Redesigning a nanobody against an Umezawaea anti-sigma factor antagonist

The site on this anti-sigma factor antagonist from Umezawaea posed a problem of mixed chemistry. Its helices and loops set leucines and other nonpolar residues among serines, aspartate and arginines, so a binder had to cover greasy surface without stranding polar groups. Nothing here was made or assayed, and every structure and outcome was computed.

Target sequence: MRTVPGQDFDAERPRLRVHHRVQDGAVVVEAAGDVDMNTAADLEERLATALASDTPVVADLTGVTFLDSSGLSTLVRCHERGLRAGGSLRLVVATRAVSQPLRLTALDGLLDVYPTLEAALAA

Starting nanobody sequence: QVQLQESGGGLVQAGGSLRLSCVASGRTFDLDSAVWFRQAPGKERKFVAAIFLDVTNYAESVKGRFTISRDNAKNTVHLQMNSLKPEDTAVYYCHSYSFSRDEEYWGKGTQVTVSS

Structure prediction before any mutation:
Amino acid sequence: MRTVPGQDFDAERPRLRVHHRVQDGAVVVEAAGDVDMNTAADLEERLATALASDTPVVADLTGVTFLDSSGLSTLVRCHERGLRAGGSLRLVVATRAVSQPLRLTALDGLLDVYPTLEAALAA
Amino acid sequence: QVQLQESGGGLVQAGGSLRLSCVASGRTFDLDSAVWFRQAPGKERKFVAAIFLDVTNYAESVKGRFTISRDNAKNTVHLQMNSLKPEDTAVYYCHSYSFSRDEEYWGKGTQVTVSS
Repeated sequence: MRTVPGQDFDAERPRLRVHHRVQDGAVVVEAAGDVDMNTAADLEERLATALASDTPVVADLTGVTFLDSSGLSTLVRCHERGLRAGGSLRLVVATRAVSQPLRLTALDGLLDVYPTLEAALAA
Repeated sequence: QVQLQESGGGLVQAGGSLRLSCVASGRTFDLDSAVWFRQAPGKERKFVAAIFLDVTNYAESVKGRFTISRDNAKNTVHLQMNSLKPEDTAVYYCHSYSFSRDEEYWGKGTQVTVSS
């Protein structure tokens, strides 16, 4: 169906897309779209899987367009999971959609936040 | 309409303790997120402590001396301040952010004065 010539666009697009790869000795989990009560569990599952090892995990949030309290709770839980597993969770934050909730809750002083992927990988 | 009111400030000798309270009122207010700031005369407002759900964070200058806590049943956040120093002298402000309303709320502040 998806590859039939003349086929219409996909009927469903996920509101959150999550991909991962290994780069420079870290697992990079890239998220794009909305992190809210309907999608936060998908991101948490992907981060938890990556955090099960003792390698650094970088959550690249540069593609995130919306983040609410459910999304923030997920980032906090994953941060604590990383600490318990002996690893770390680093966040790449570049947009207002993510930086403002972090700043207004003061979680930007608790979570390990970087302005670029390069900075997060070099930590 | 959400309103924040701080209380518990006052004059105390160095080494003493104070307990600040921030009470929230309003039909839809909750204290998922609360932050204490302080401001000395002529200085910018500085972060002191924060709580988001059950996760706490402290400015380095107050770690081990101050404890933030939340009483959800009373819509109240507390700041227990022990081993107070003259440099802790400031007006202390309670702040909260509502995700559903995308709004910040500030209290009017309570004065803490620590004499040497």

Residues were numbered sequentially along each chain, not by an antibody scheme. In the starting model, the binder's Phe52 lay against the target's Leu72, Ser73 and Leu107, while its Tyr97 and Glu104 both met the target's Leu104. Each trial mutated the binder and was compared with the template, the best design up to that point.

Trial 1. The CDR3 mutation p.Glu104Phe ranked far worse. The binder's glutamate had rested against the target's Leu104, whereas phenylalanine found no steady contact. An aromatic ring might seem a natural partner for leucine, but here it apparently could not take up the position of the flexible, charged side chain.

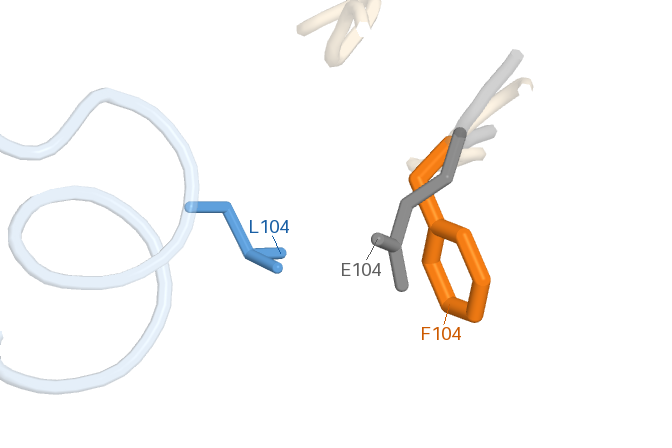
Close-up of p.Glu104Phe near the target's Leu104, with the old side chain in gray, the new one in orange and target residues in blue. Only one of the repeated predictions is pictured each time, with dashes for its possible hydrogen bonds; the text goes by what most predictions agree on, which may be fewer bonds.

Trial 2. Combining p.Val35Tyr in CDR1 with p.Thr56Phe in CDR2 gave a design that ranked far worse. The binder's Val35 had touched the target's Ala106, and its Thr56 had no regular partner. The variant could not be placed on the target with confidence. Crowding by the larger rings was plausible, but neither mutation could be blamed individually.

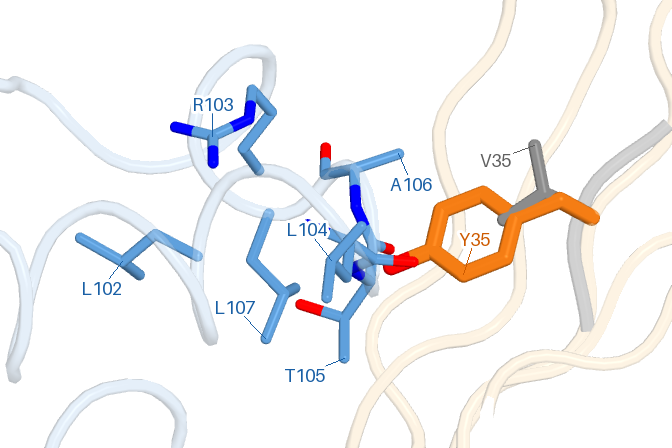
The p.Val35Tyr variant laid onto the earlier design's pose, beside target residues Leu102 through Leu107.

Trial 3. With p.Leu53Asp in CDR2, the design ranked better and became the template. Leucine had only grazed the target's Ser73, while aspartate formed a hydrogen bond with it. A greasy side chain was probably a poor match for this polar spot, although one substitution could not separate the value of the new bond from that of removing leucine.

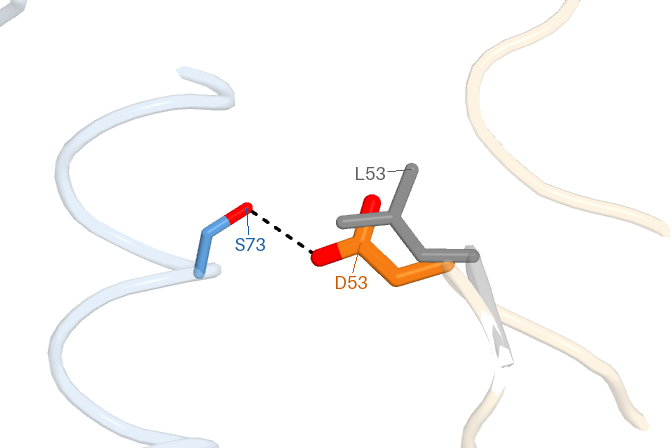
Close-up of p.Leu53Asp with the target's Ser73.

Trial 4. The CDR3 mutation p.Ser100Arg ranked better and was carried forward with Asp53. Serine had made no lasting contact, but the longer arginine reached the target's Phe66. The interface also shifted: the binder's Phe47 and Ala50 replaced its Ser33 and Phe99 against the target's Thr105, its Asp53 gained the target's Ser69, and its Phe52 left the target's Ser73. The gain may have come from the added reach, the resettling or both.

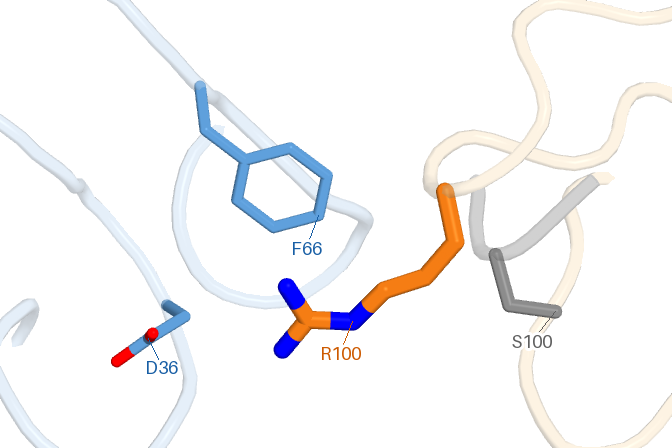
Close-up of p.Ser100Arg with the target's Asp36 and Phe66, the old binder laid onto the new pose.

Trial 5. Together, p.Tyr97Asn and p.Glu104Val in CDR3 ranked worse. The binder's Tyr97 had spanned the target's Gln100, Pro101 and Leu104, of which asparagine kept only Leu104. Valine still met that leucine, as glutamate had. The binder's Asp102 gained a hydrogen bond to the target's Gln100, but its Asp32 approached the like-charged target Asp68. Reduced coverage was a possible cause, though the two mutations were not separated.

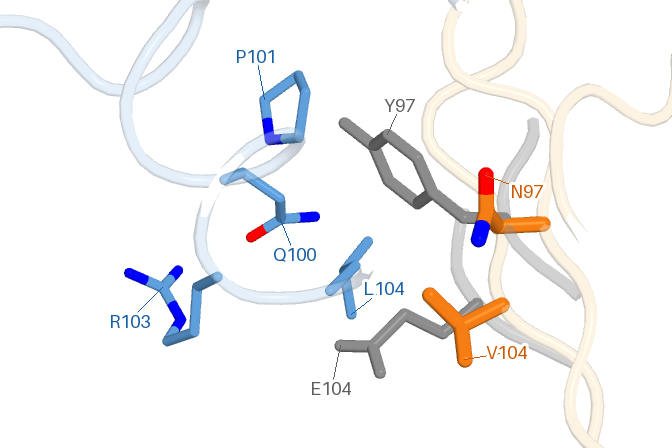
Close-up of p.Tyr97Asn and p.Glu104Val with the target's Gln100, Pro101, Arg103 and Leu104.

Trial 6. Reversing a charge with p.Glu104Lys produced a design that ranked far worse. Lysine preserved the contact with the target's Leu104 but brought a positive charge near the target's Arg96. Since the packing survived, the result suggested that this basic part of the target preferred an acidic neighbor.

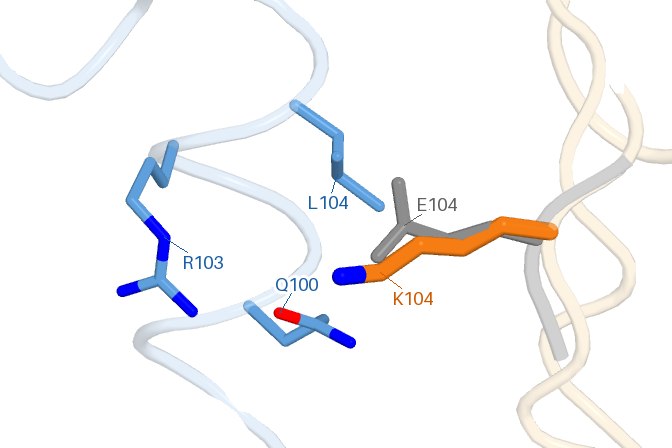
Close-up of p.Glu104Lys with the target's Gln100, Arg103 and Leu104.

Trial 7. The mutation p.Glu104Thr also ranked far worse. The short, neutral threonine only brushed the target's Gln100 and Leu104, where glutamate had packed against the leucine. Aromatic, basic and small polar replacements had now all failed, implying that glutamate's combination of length and negative charge suited the position.

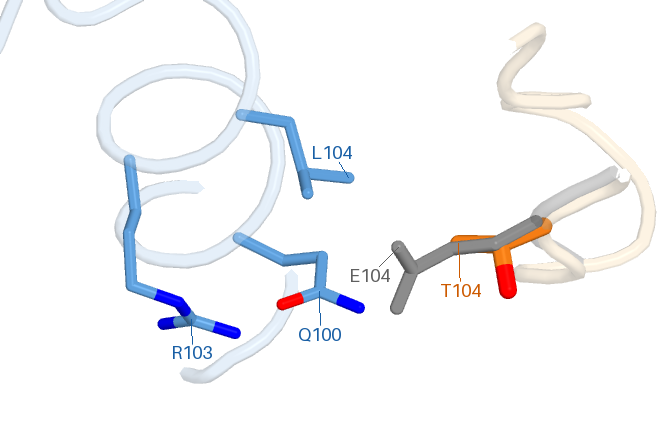
Close-up of p.Glu104Thr with the target's Gln100, Arg103 and Leu104.

Trial 8. In CDR1, p.Leu31Phe ranked about the same, and the template kept leucine. That side chain had made slight contact with the target's Ser69, and phenylalanine made none that persisted. The binder's neighboring Asp32 gained a hydrogen bond to that serine but also neared the target's Asp68, effects that may have offset each other. Position 31 appeared peripheral.

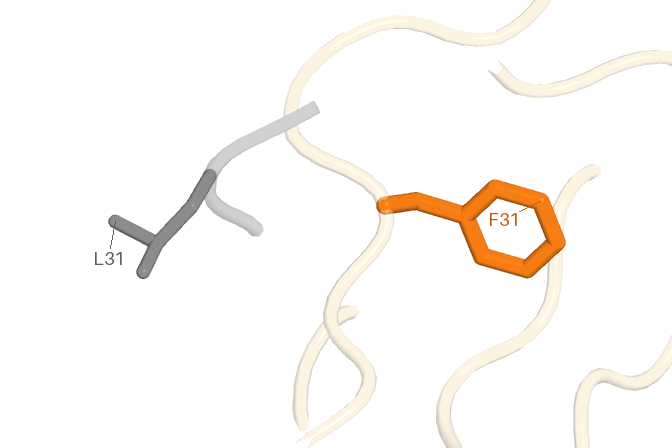
Close-up of p.Leu31Phe, the old binder laid onto the new pose, with no target residue near enough to be drawn.

Trial 9. Removing a side chain with p.Asp53Gly left the ranking essentially unchanged, and aspartate stayed. It had packed against the target's Ser69 and Ser73 and hydrogen-bonded to the latter, whereas glycine scarcely reached either. The bond therefore seemed dispensable, and the gain in trial 3 may have owed more to losing leucine.

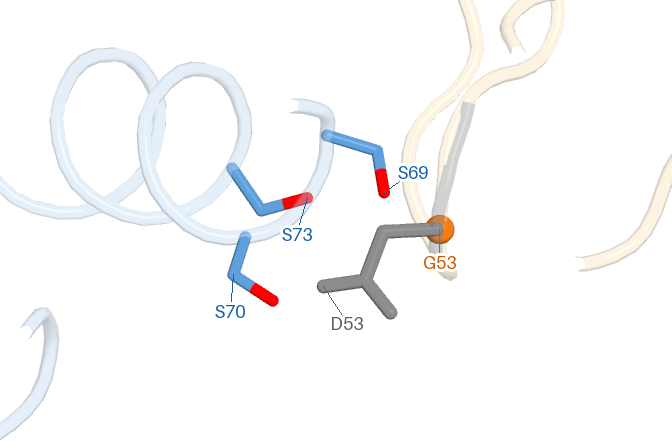
Close-up of p.Asp53Gly with the target's Ser69, Ser70 and Ser73.

Trial 10. The CDR3 pair p.Tyr97Arg and p.Arg100Lys ranked far worse. Arginine at position 97 traded tyrosine's broad packing for a hydrogen bond to the target's Gln100 and sat close to the target's Arg96. Lysine at position 100 hardly reached the target's Phe66. The binder's Phe99 also lost the target's Ser69 and Leu72, and its Glu104 lost the target's Leu104. Repulsion and a loosened loop probably outweighed the new bond.

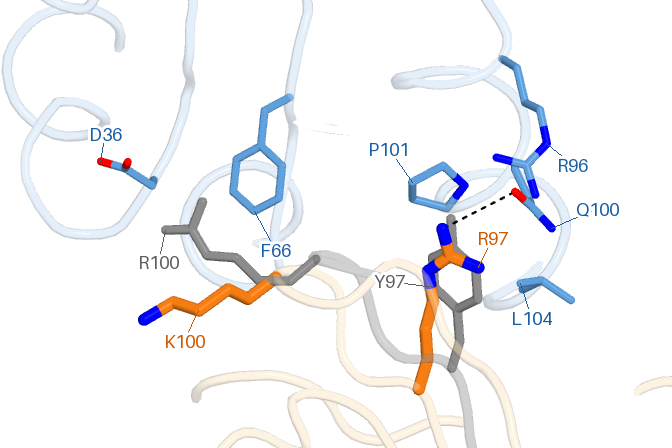
Close-up of p.Tyr97Arg and p.Arg100Lys with the target's Asp36, Phe66, Arg96, Gln100, Pro101 and Leu104.

Trial 11. The design carrying p.Phe52Glu in CDR2 ranked far worse. Phenylalanine had covered a largely nonpolar patch formed by the target's Leu72, Val76, Thr105 and Leu107. With glutamate, no reliable binding arrangement emerged. Burying a carboxylate without a compensating partner is costly, which, together with the missing ring, likely explained the result.

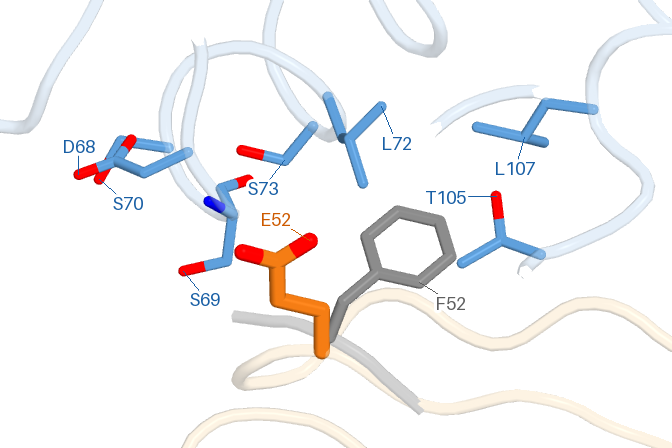
The p.Phe52Glu variant laid onto the earlier design's pose, near target residues including Leu72, Ser73, Thr105 and Leu107.

Trial 12. Introducing p.Tyr97Asp with p.Asp102Asn in CDR3 ranked far worse. Aspartate at position 97 only skimmed the target's Gln100 and Leu104, and neutral asparagine at position 102 gave up a salt bridge with the target's Arg96. The binder's Glu104 again left the target's Leu104. Moving the negative charge along the loop seemingly replaced neither the ring nor the ion pair, though their separate costs remained unknown.

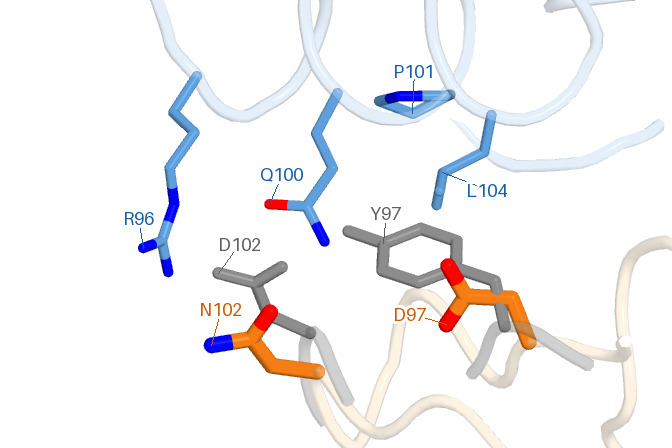
Close-up of p.Tyr97Asp and p.Asp102Asn with the target's Arg96, Gln100, Pro101 and Leu104.

Trial 13. On its own, p.Tyr97Leu ranked far worse. Leucine held on to the target's Leu104 but lost the target's Gln100 and Pro101, and the binder's Glu104 slipped off that same leucine. Nonpolar character alone was apparently insufficient, perhaps because a flat ring lies against proline and glutamine better than a branched chain does.

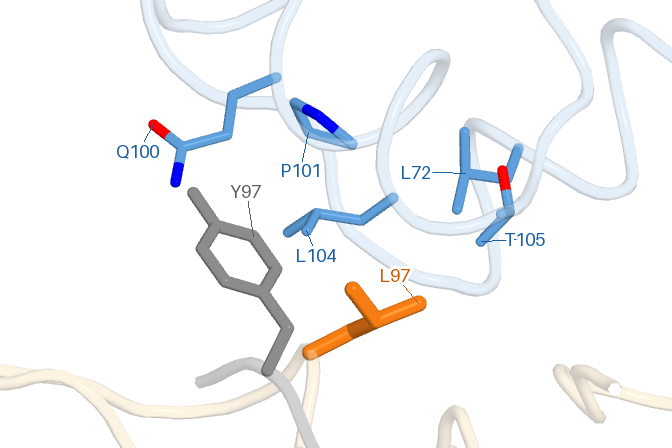
Close-up of p.Tyr97Leu with the target's Leu72, Gln100, Pro101, Leu104 and Thr105.

Trial 14. Adding a hydroxyl through p.Phe99Tyr in CDR3 made no real difference to the ranking, and the mutation was not kept. Tyrosine retained phenylalanine's contacts with the target's Phe66, Asp68, Ser69, Leu72 and Pro101 and added the target's Leu67. There seemed to be room for the hydroxyl, but touching more of the target brought no predicted benefit.

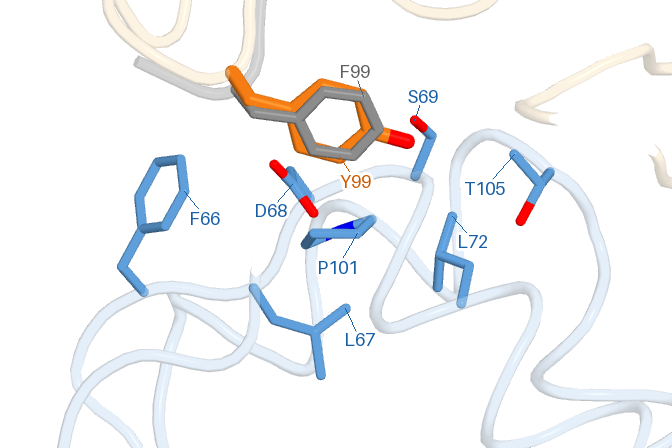
Close-up of p.Phe99Tyr with target residues including Phe66, Leu67, Asp68, Ser69, Leu72 and Pro101.

Trial 15. The larger ring of p.Tyr97Trp ranked far worse. Tryptophan lay against the target's Leu104 and Thr105, abandoning Gln100 and Pro101. Every replacement tried at binder position 97 had lost the packing against those two target residues, suggesting that tyrosine's particular shape mattered more than aromatic character in general.

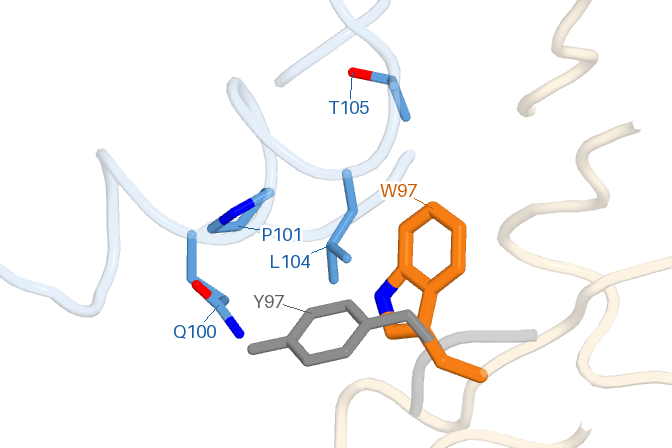
Close-up of p.Tyr97Trp with the target's Gln100, Pro101, Leu104 and Thr105.

Trial 16. Pairing p.Ser33Thr in CDR1 with p.Phe99Ala in CDR3 ranked better, and both entered the template. Threonine, with its extra methyl group, packed against the target's Thr105, which serine had only grazed. Alanine kept the target's Phe66 and Asp68 but gave up Ser69, Leu72 and Pro101. The binder's Asp32 now hydrogen-bonded to the backbone of the target's Ser69 and packed against the target's Asp68, despite their like charges. Removing the ring may have let CDR1 settle closer, but neither mutation was tried alone.

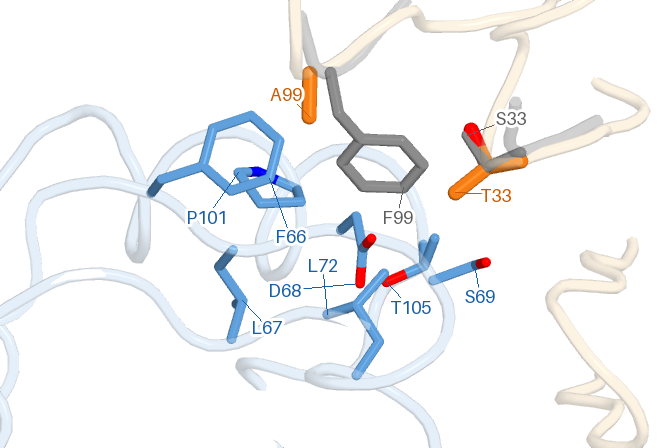
Close-up of p.Phe99Ala and p.Ser33Thr with target residues including Phe66, Asp68, Ser69, Leu72, Pro101 and Thr105.

Trial 17. The combination of p.Phe52His and p.Arg100Ser ranked far worse. Histidine hydrogen-bonded to the side chain and backbone of the target's Ser73 and touched the target's Ser69, but lost phenylalanine's contacts with the target's Val76 and Thr105. At position 100, arginine and serine alike only brushed the target's Phe66. The binder's Asp32 also lost its backbone bond. A polar ring on the nonpolar patch was a likely liability, although undoing the mutation from trial 4 could have contributed.

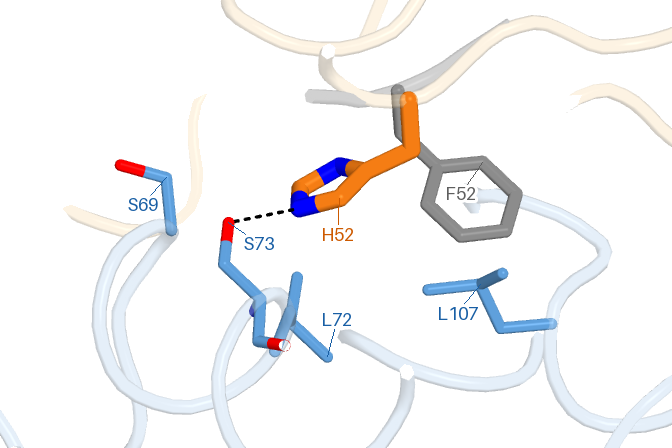
Close-up of p.Phe52His with the target's Ser69, Leu72, Ser73 and Leu107, the old binder laid onto the new pose.

Trial 18. Lengthening a CDR1 side chain with p.Val35Leu ranked far worse. Valine had lightly touched the target's Leu104 and Thr105, while leucine pressed against Thr105. The binder's Asp32 lost its packing against the target's Asp68 and Ser69. In keeping with trial 2, extra bulk here may have propped the surfaces apart.

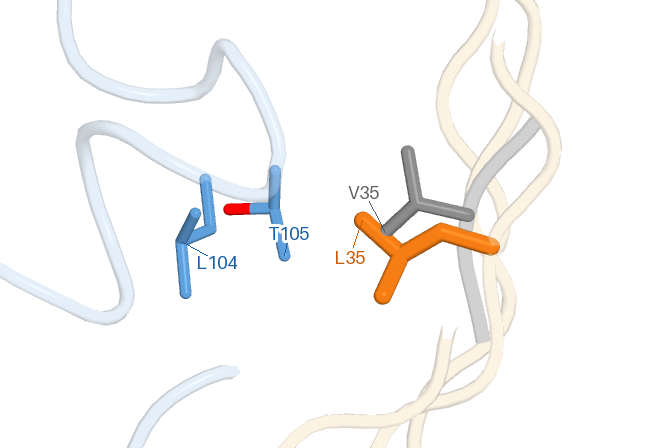
Close-up of p.Val35Leu with the target's Leu104 and Thr105.

The best design was the template from trial 16, carrying p.Ser33Thr, p.Leu53Asp, p.Phe99Ala and p.Ser100Arg. It ranked far better than the starting nanobody, and its interface was predicted with confidence.

Final nanobody sequence: QVQLQESGGGLVQAGGSLRLSCVASGRTFDLDTAVWFRQAPGKERKFVAAIFDDVTNYAESVKGRFTISRDNAKNTVHLQMNSLKPEDTAVYYCHSYSARRDEEYWGKGTQVTVSS

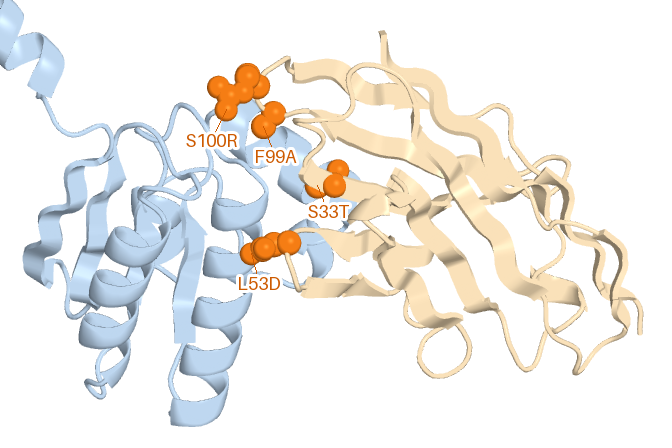
The whole final complex, with the target in pale blue, the binder in pale orange and the side chains that differ from the start as orange spheres.

For this target, the predictions favored two aromatic anchors on the binder: Phe52 over the target's Leu72, Val76, Thr105 and Leu107, and Tyr97 across the target's Gln100, Pro101 and Leu104. They also favored acidic binder residues near the target's basic surface, with Glu104 beside the target's Leu104 and Asp102 paired with its Arg96. In the final model, the binder's Asp54 formed a salt bridge with the target's Arg77, and its Asn57 bonded to the backbone of the target's Thr105 and Ala106, though neither was varied.

Elsewhere on the binder, the predictions favored compact side chains: valine at 35, threonine at 33 together with alanine at 99, and aspartate or glycine at 53. Arginine was preferred to serine at 100. The changes to avoid were added bulk at 35, polar replacements at 52, any of the tested substitutes for Tyr97 or Glu104, and positive charge near the target's Arg96. A new hydrogen bond did not rescue any design that had given up the fit of either anchor.